# Mutating a nanobody against HypA

Our target is the bacterial hydrogenase maturation factor HypA: MHEISLVQNLLQQLRDIARENNASRVLRVTMLIGPLSGVVVDSFTFGFDILAREDDLFRDATLDIVVPSAIFRCSSCGHQEETDGERPECCAACGDRIIIAHGGDDLILQQVEME

Our starting nanobody, numbered sequentially along its chain, is: QVQLVESGGGLVQAGGSLRLSCAASGYTFNILMIGWFRQAPGKEREGVAAMSWDTGETLYADSVKGRFTISRDKGKNTVYLQMDSLKPEDTATYYCAALVKQPDGTYKRQWGQGTQVTVSS

Every structure here is computed, and every outcome comes from predictions about the interface rather than from measured affinity.

## Ala50 to Ser, Ser52 to Val, Leu99 to Asn, Tyr107 to His

Introducing these four mutations is predicted to lower binding to HypA. In the starting nanobody, Ala50 rests against the target's Phe46 and Ile50, and Ser52 grazes its Ile4. Leu99, in CDR3, covers HypA's Asp42, Ser43 and Phe46, while Tyr107 meets its Val40 and Asp42. The mutant has no reliable placement, so we can only suspect that polar groups around Phe46 are costly. We keep the starting design.

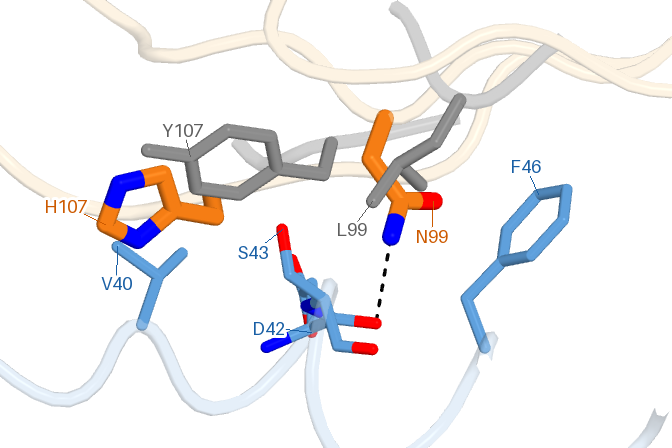
Leu99 to Asn and Tyr107 to His near HypA's Val40, Asp42, Ser43 and Phe46, with old side chains gray, new ones orange and target residues blue. The close-ups each come from a single predicted structure, whose polar contacts are dashed; some don't hold up in repeat predictions, and the text doesn't count them.

## Leu59 to Ile, Leu99 to Ile

We evaluate this pair for its effect on binding, and the computed call is favorable. Ile59, in CDR2, keeps leucine's hydrophobic partners on HypA: Ile4, Ile50 and Leu51. Ile99 holds the target's Asp42 and Phe46 but lets go of Ser43, and the binder's Phe37 now reaches HypA's Asp49. Isoleucine branches closer to the backbone and may fit better, though the contacts hardly explain the gain. We carry both mutations forward.

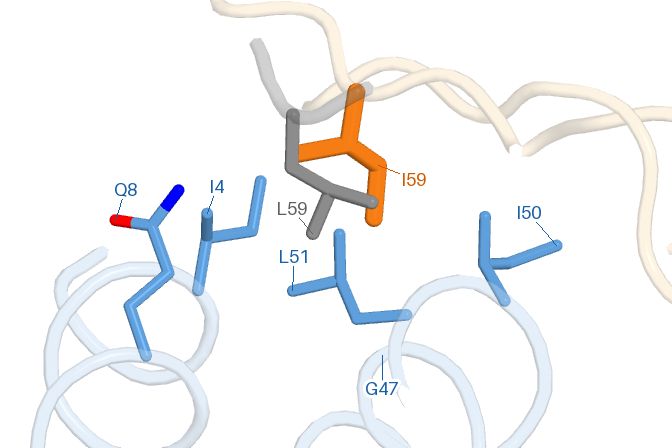
Leu59 to Ile beside HypA's Ile4, Ile50 and Leu51.

## Ala97 to Met, Ile99 to Met, Tyr107 to Arg, Arg109 to Met

Judged against the best design so far, this CDR3 mutant has greatly diminished predicted binding, and no dependable pose. Before, Ala97, Ile99 and Arg109 all touch HypA's Phe46, and Tyr107 lies against its Val40 and Asp42. Arg109 also forms a salt bridge with the target's Asp49, which uncharged methionine cannot replace.

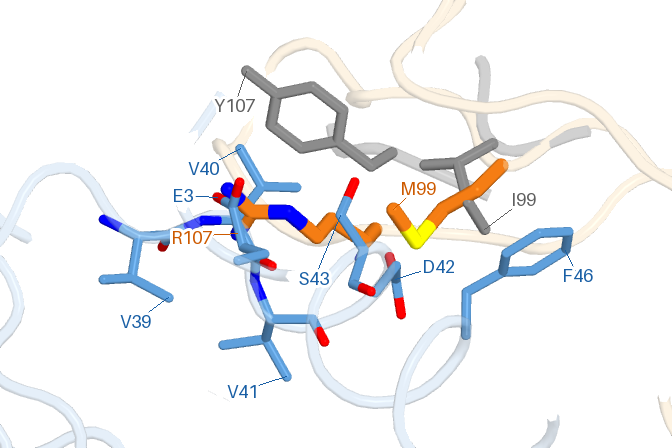
Tyr107 to Arg and Ile99 to Met, laid onto the earlier pose, near HypA's Val40, Asp42, Ser43 and Phe46.

## Glu57 to Phe, Ala98 to Leu

Our comment on these two mutations: they seem to hurt modelled binding badly. The binder's Glu57 lies against HypA's Ile4, and Ala98 only brushes Phe46. A ring next to isoleucine sounds reasonable, but both replacements add bulk that may not fit. The mutant's position is too uncertain for us to check.

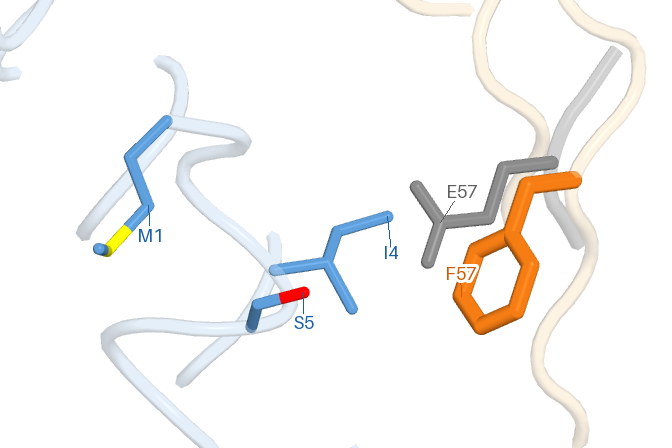
Glu57 to Phe near HypA's Met1, Ile4 and Ser5.

## Leu32 to Pro, Met33 to Leu, Gly35 to Lys, Arg109 to Pro

If the binder undergoes these mutations, we expect its complex to form far less readily. In CDR1, Leu32 originally meets HypA's Val40, Met33 spans its Ile4, Ser43 and Phe46, and Gly35 skims Phe46. No trustworthy pose emerges for the mutant. Prolines may distort the backbone, lysine may crowd the glycine's site, and the Arg109 salt bridge is forfeited.

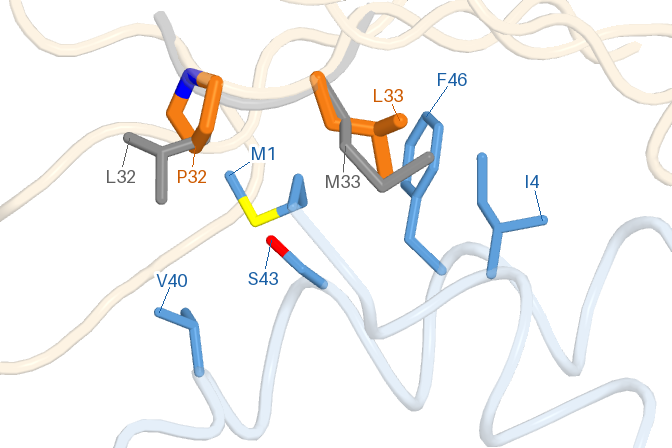
Met33 to Leu and Leu32 to Pro, laid onto the earlier pose, near HypA's Ile4, Val40, Ser43 and Phe46.

## Leu32 to Asn, Ile59 to Trp

Introducing this pair is predicted to raise binding. Asn32 trades leucine's contact with HypA's Val40 for a hydrogen bond to Ser43, a natural partner for an amide. Trp59 keeps the target's Ile50 and Leu51 and reaches Gln8 in place of Ile4. Elsewhere, the binder's Glu57 gains a hydrogen bond to the backbone of HypA's Ser5, while its Ala50 leaves Phe46. Either mutation could be responsible, and both go forward.

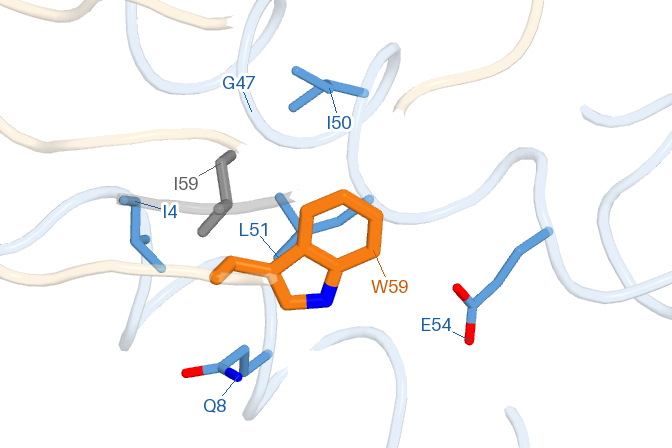
Ile59 to Trp among HypA's Ile4, Gln8, Ile50 and Leu51.

## Thr58 to Leu, Ala97 to Trp

When we evaluate these two mutations, the computed call is strongly unfavorable. Binder position 58 grazes HypA's Ile4 either way. Trp97 adds the target's Ile50 to alanine's contact with Phe46, and Trp59 reaches its Glu54. But look at what goes: the binder's Ala50 loses Ile50, Ile99 loses Asp42, and Arg109 loses its salt bridge to Asp49. The large ring plausibly pushes its neighbors out of position.

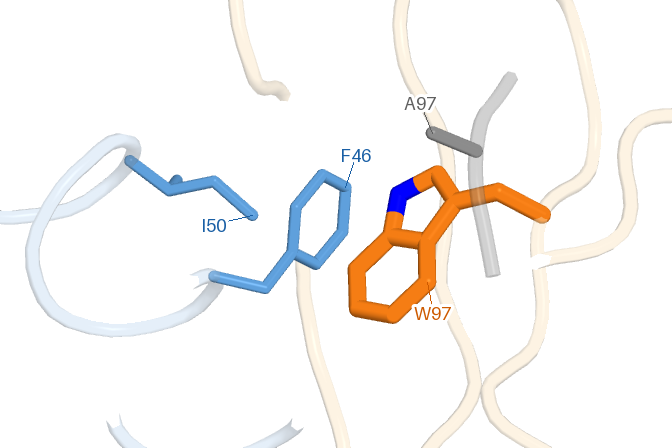
Ala97 to Trp beside HypA's Phe46 and Ile50.

## Gly35 to Ser, Arg109 to Ser

Against the best design so far, these serines confer much weaker predicted binding, and the complex cannot be modelled with confidence. The binder's Gly35 lies just within reach of HypA's Phe46 and Ile50, perhaps with little room to spare. At 109, serine has neither arginine's length to cover Phe46 nor its charge to pair with Asp49.

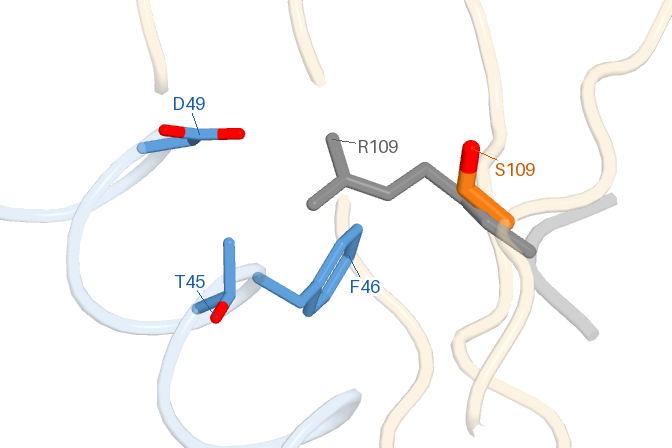
Arg109 to Ser, laid onto the earlier pose, near HypA's Thr45, Phe46 and Asp49.

## Thr55 to Gln, Ile99 to Ser

Our note on this pair: it seems to hurt predicted binding. Gln55 settles against HypA's His2, which threonine only brushes. Ser99 makes hydrogen bonds to the target's Asp42 and Ser43 but gives up isoleucine's contact with Phe46. Polar groups already bond well to water, so those new bonds may not repay uncovering the ring.

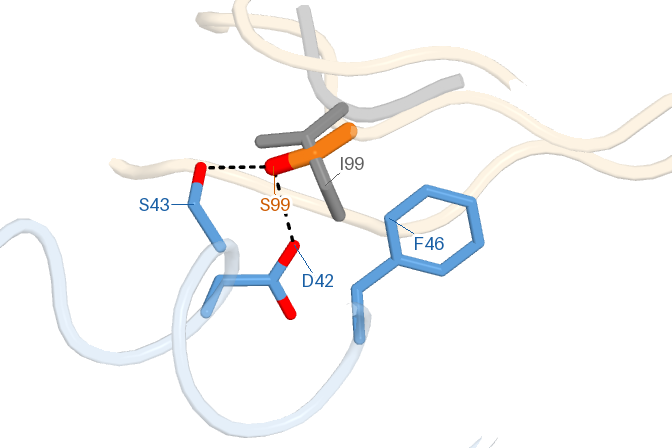
Ile99 to Ser beside HypA's Asp42, Ser43 and Phe46.

## Ser52 to Tyr, Thr55 to Asp, Trp59 to Ile, Tyr107 to Trp

If the binder takes these four mutations, its complex is expected to form more readily. In CDR2, Ser52 only skims HypA's Met1 and Ile4. Tyr52 lies against His2 and Ile4, and hydrogen bonds to Glu3 and to the backbone of Glu3 and Ile4. A ring tipped with a hydroxyl suits this mix of hydrophobic and polar partners.

Asp55 remains peripheral, Ile59 recovers the target's Ile4 in place of Gln8, and Trp107 keeps Val40 but not Asp42. The binder's Glu57 shifts its hydrogen bond from HypA's Ser5 to His2, and its Ala50 regains Phe46. There are costs: Phe37 and Ala50 both leave the target's Ile50, and the binder's Glu46 nears the like-charged Glu54. Tyr52 is a plausible contributor, but it is not isolated. All four go forward.

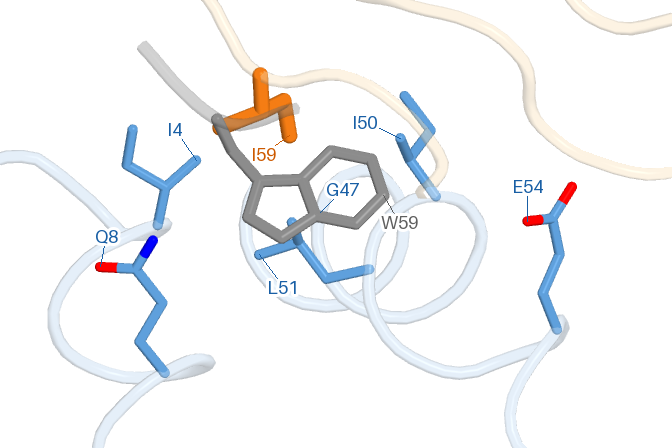
Trp59 to Ile among HypA's Ile4, Gln8, Ile50 and Leu51.

## Thr106 to Ser, Lys108 to Val

Introducing these CDR3 mutations is predicted to leave binding about the same. Position 106 has no steady partner, and 108 grazes HypA's Asp42 before and after. The binder's Trp107 picks up Asp42, while Arg109 drops a hydrogen bond to the target's Thr45. Both mutated sites appear peripheral, and we keep the best design so far.

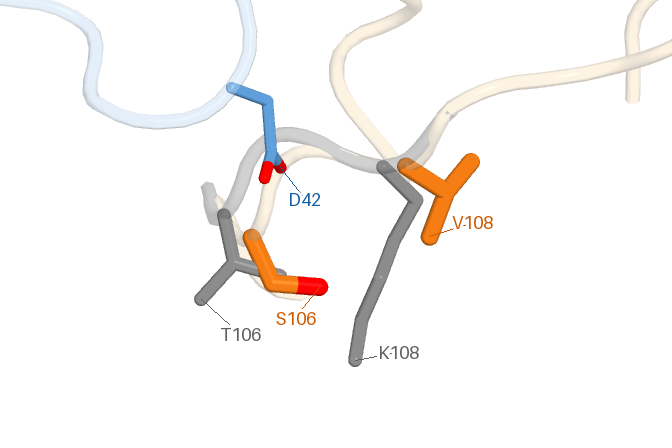
Lys108 to Val and Thr106 to Ser, with HypA's Asp42.

## Ala97 to Met, Arg109 to Glu

We evaluate this mutant, and the computed call is strongly unfavorable. In the best design so far, Arg109 bonds to HypA's Asp42 through a backbone hydrogen bond, hydrogen bonds to Thr45, lies along Phe46 and pairs with Asp49. Glutamate would bring negative charge to that acidic surface, and Met97 may crowd Phe46 where alanine fits. Without a reliable pose, both remain inferences.

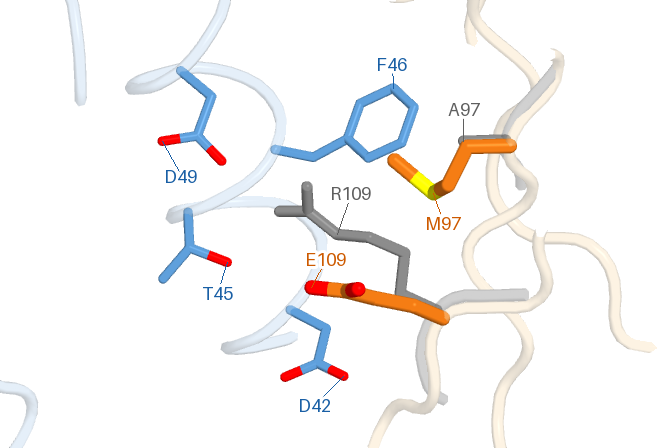
Arg109 to Glu and Ala97 to Met, laid onto the earlier pose, near HypA's Asp42, Thr45, Phe46 and Asp49.

## Glu57 to Lys, Ala98 to Glu

Compared with the best design so far, this pair confers sharply reduced predicted binding. Lys57 still touches HypA's His2, but loses glutamate's hydrogen bond to it and the contact with Ile4. Glu98 has no steady partner, where alanine brushes the target's Phe46. The charge reversal may matter, or Glu98 may unsettle the base of CDR3.

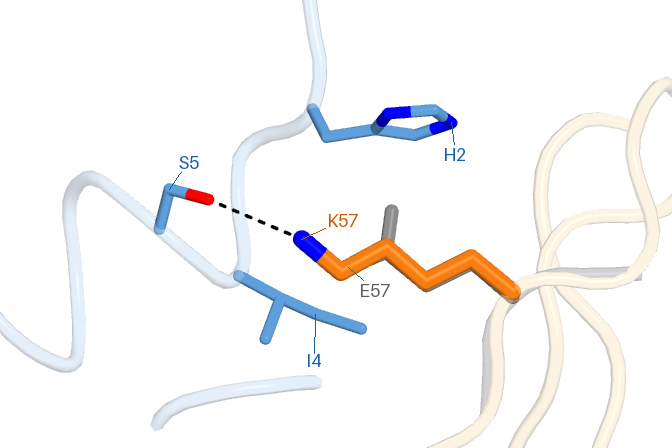
Glu57 to Lys near HypA's His2, Ile4 and Ser5.

## Asn32 to Leu, Tyr52 to Ser, Ile99 to Leu, Trp107 to Tyr

Our comment on these returns to the starting residues: they seem to hurt modelled binding greatly. Leu32 cannot keep the hydrogen bond to HypA's Ser43, and Ser52 touches Met1 in place of tyrosine's network with His2, Glu3 and Ile4. The binder's Glu57, Asp62 and Arg109 also lose hydrogen bonds. Leu99 regains the target's Ser43, Tyr107 regains Asp42, and Ile50 is better covered, but apparently that does not compensate.

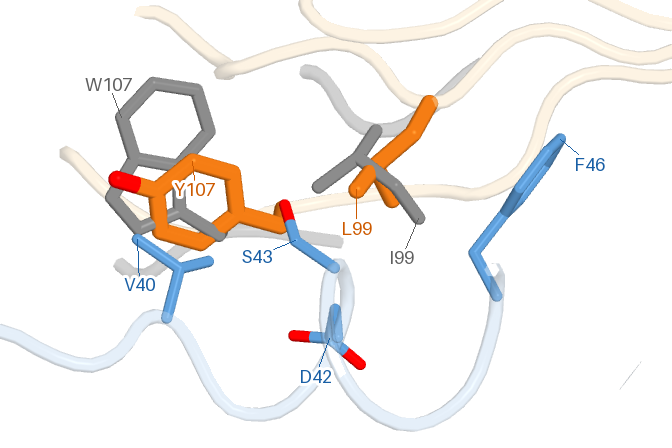
Ile99 to Leu and Trp107 to Tyr beside HypA's Val40, Asp42, Ser43 and Phe46.

## Asn32 to Ile, Tyr52 to Ser, Ile99 to Thr, Arg109 to Leu

If the binder undergoes these mutations, we expect the complex to form much less readily. Ile32 and Ser52 merely graze HypA's Ser43 and Ile4, with their hydrogen bonds gone. Thr99 bonds to Ser43 but leaves Phe46. Leu109 touches only the target's Asp42, giving up Thr45, Phe46 and the Asp49 salt bridge. Several likely anchors go together, so we cannot divide the blame.

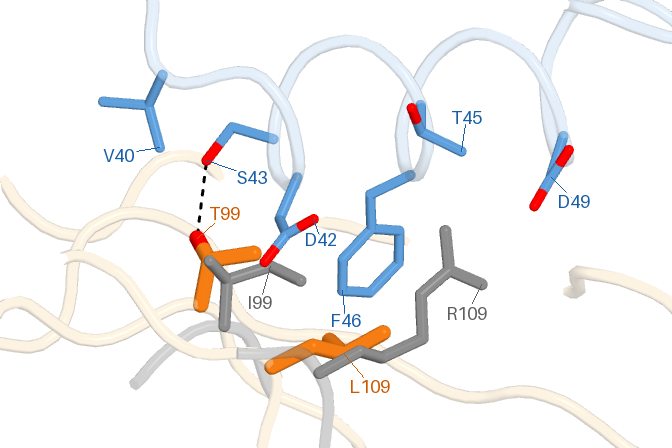
Ile99 to Thr and Arg109 to Leu near HypA's Asp42, Ser43, Thr45, Phe46 and Asp49.

## Ile34 to Lys, Glu57 to Asp

Introducing these two mutations is predicted to lower binding. Asp57 keeps the charge and the hydrogen bond to HypA's His2, but rests against His2 instead of Ile4, so glutamate's extra length may matter. Binder position 34 only skims the target's Phe46 either way. It usually points into a nanobody's core, however, where lysine could be disruptive.

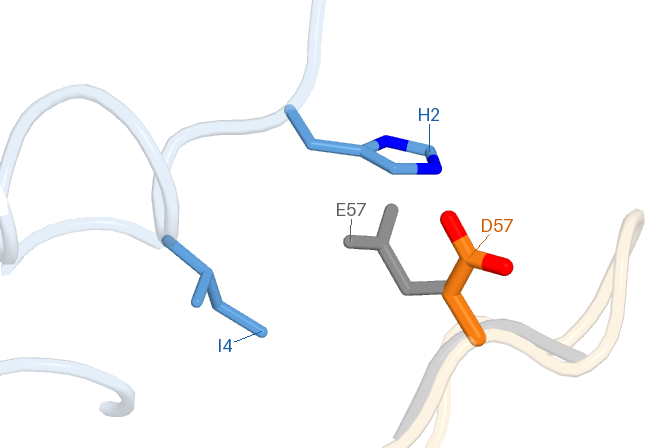
Glu57 to Asp beside HypA's His2 and Ile4.

## Asn32 to Tyr, Tyr52 to Val

We evaluate this pair, and the computed call is unfavorable. Tyr32 exchanges the hydrogen bond to HypA's Ser43 for one to Glu3, and lies against Glu3, Val40 and Ser43. The binder's Trp107 also gains Asp42. Val52, though, scarcely reaches the target's His2 and Ile4 and loses tyrosine's hydrogen bonds. A tyrosine at 32 does not appear to substitute for one at 52.

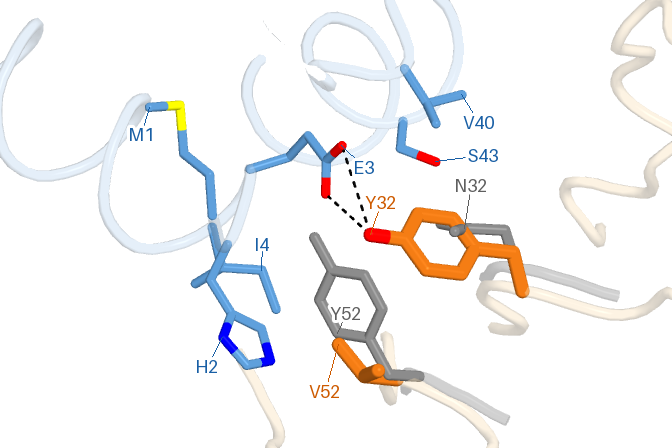
Asn32 to Tyr and Tyr52 to Val near HypA's His2, Glu3, Ile4, Val40 and Ser43.

## Asn32 to Gln, Ile99 to Asn, Trp107 to Tyr, Arg109 to Tyr

Judged against the best design so far, this mutant has greatly diminished predicted binding, with no credible placement. Gln32 lengthens the amide that bonds to HypA's Ser43, and Tyr107 shrinks the ring against Val40. The likelier costs are polar Asn99 beside the target's Phe46, and Tyr109, which cannot form a salt bridge with Asp49.

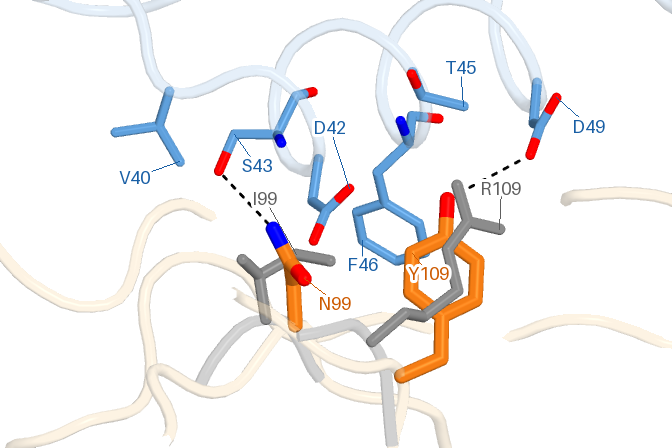
Arg109 to Tyr and Ile99 to Asn near HypA's Asp42, Ser43, Thr45, Phe46 and Asp49.

## Thr58 to Ser, Arg109 to Asp

Our note on this pair: it seems to hurt predicted binding severely, and the pose is unresolved. Thr58 only brushes HypA's Ile4, and serine is a mild replacement. Suspicion therefore falls on Asp109, which would put a short acidic side chain where arginine engages the target's Asp42, Thr45, Phe46 and Asp49.

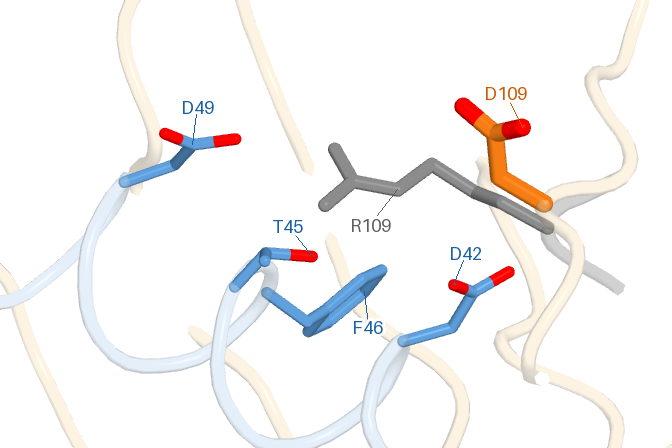
Arg109 to Asp, laid onto the earlier pose, near HypA's Asp42, Thr45, Phe46 and Asp49.

## What HypA wants from a binder

Our best design overall carries Leu32 to Asn, Ser52 to Tyr, Thr55 to Asp, Leu59 to Ile, Leu99 to Ile and Tyr107 to Trp. Its predicted binding is far better than the starting nanobody's, although the modelled interface is only moderately confident.

Its sequence is: QVQLVESGGGLVQAGGSLRLSCAASGYTFNINMIGWFRQAPGKEREGVAAMYWDDGETIYADSVKGRFTISRDKGKNTVYLQMDSLKPEDTATYYCAAIVKQPDGTWKRQWGQGTQVTVSS

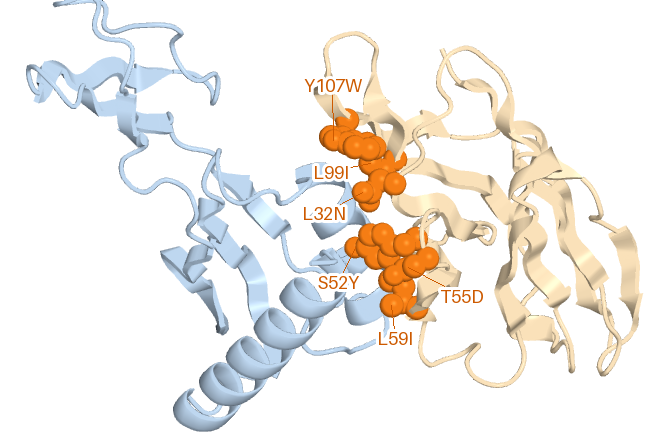
The final complex, with HypA pale blue, the binder pale orange and side chains that differ from the start as orange spheres.

The predictions favor a close hydrophobic fit around HypA's helical Phe46, supplied by the binder's Met33, Phe37, Ala50, Ala97 and Ile99. They favor arginine at 109, reaching along that ring to the target's Asp49. Every mutant lacking it does far worse, though none changes it alone.

Near HypA's N-terminus, the predictions favor Tyr52, which offers both a ring and hydrogen bonds, and Glu57, which spans the target's His2 and Ile4. Binder position 59 suits a hydrophobic side chain against HypA's Ile50 and Leu51, Asn32 offers a hydrogen bond to Ser43, and an aromatic residue at 107 covers Val40.

Since the mutations always come in groups, the cautions are inferences too. The predictions favor avoiding bulk at binder positions 97 and 98, polar residues at 99, small side chains at 52 and, most consistently, the loss of arginine at 109.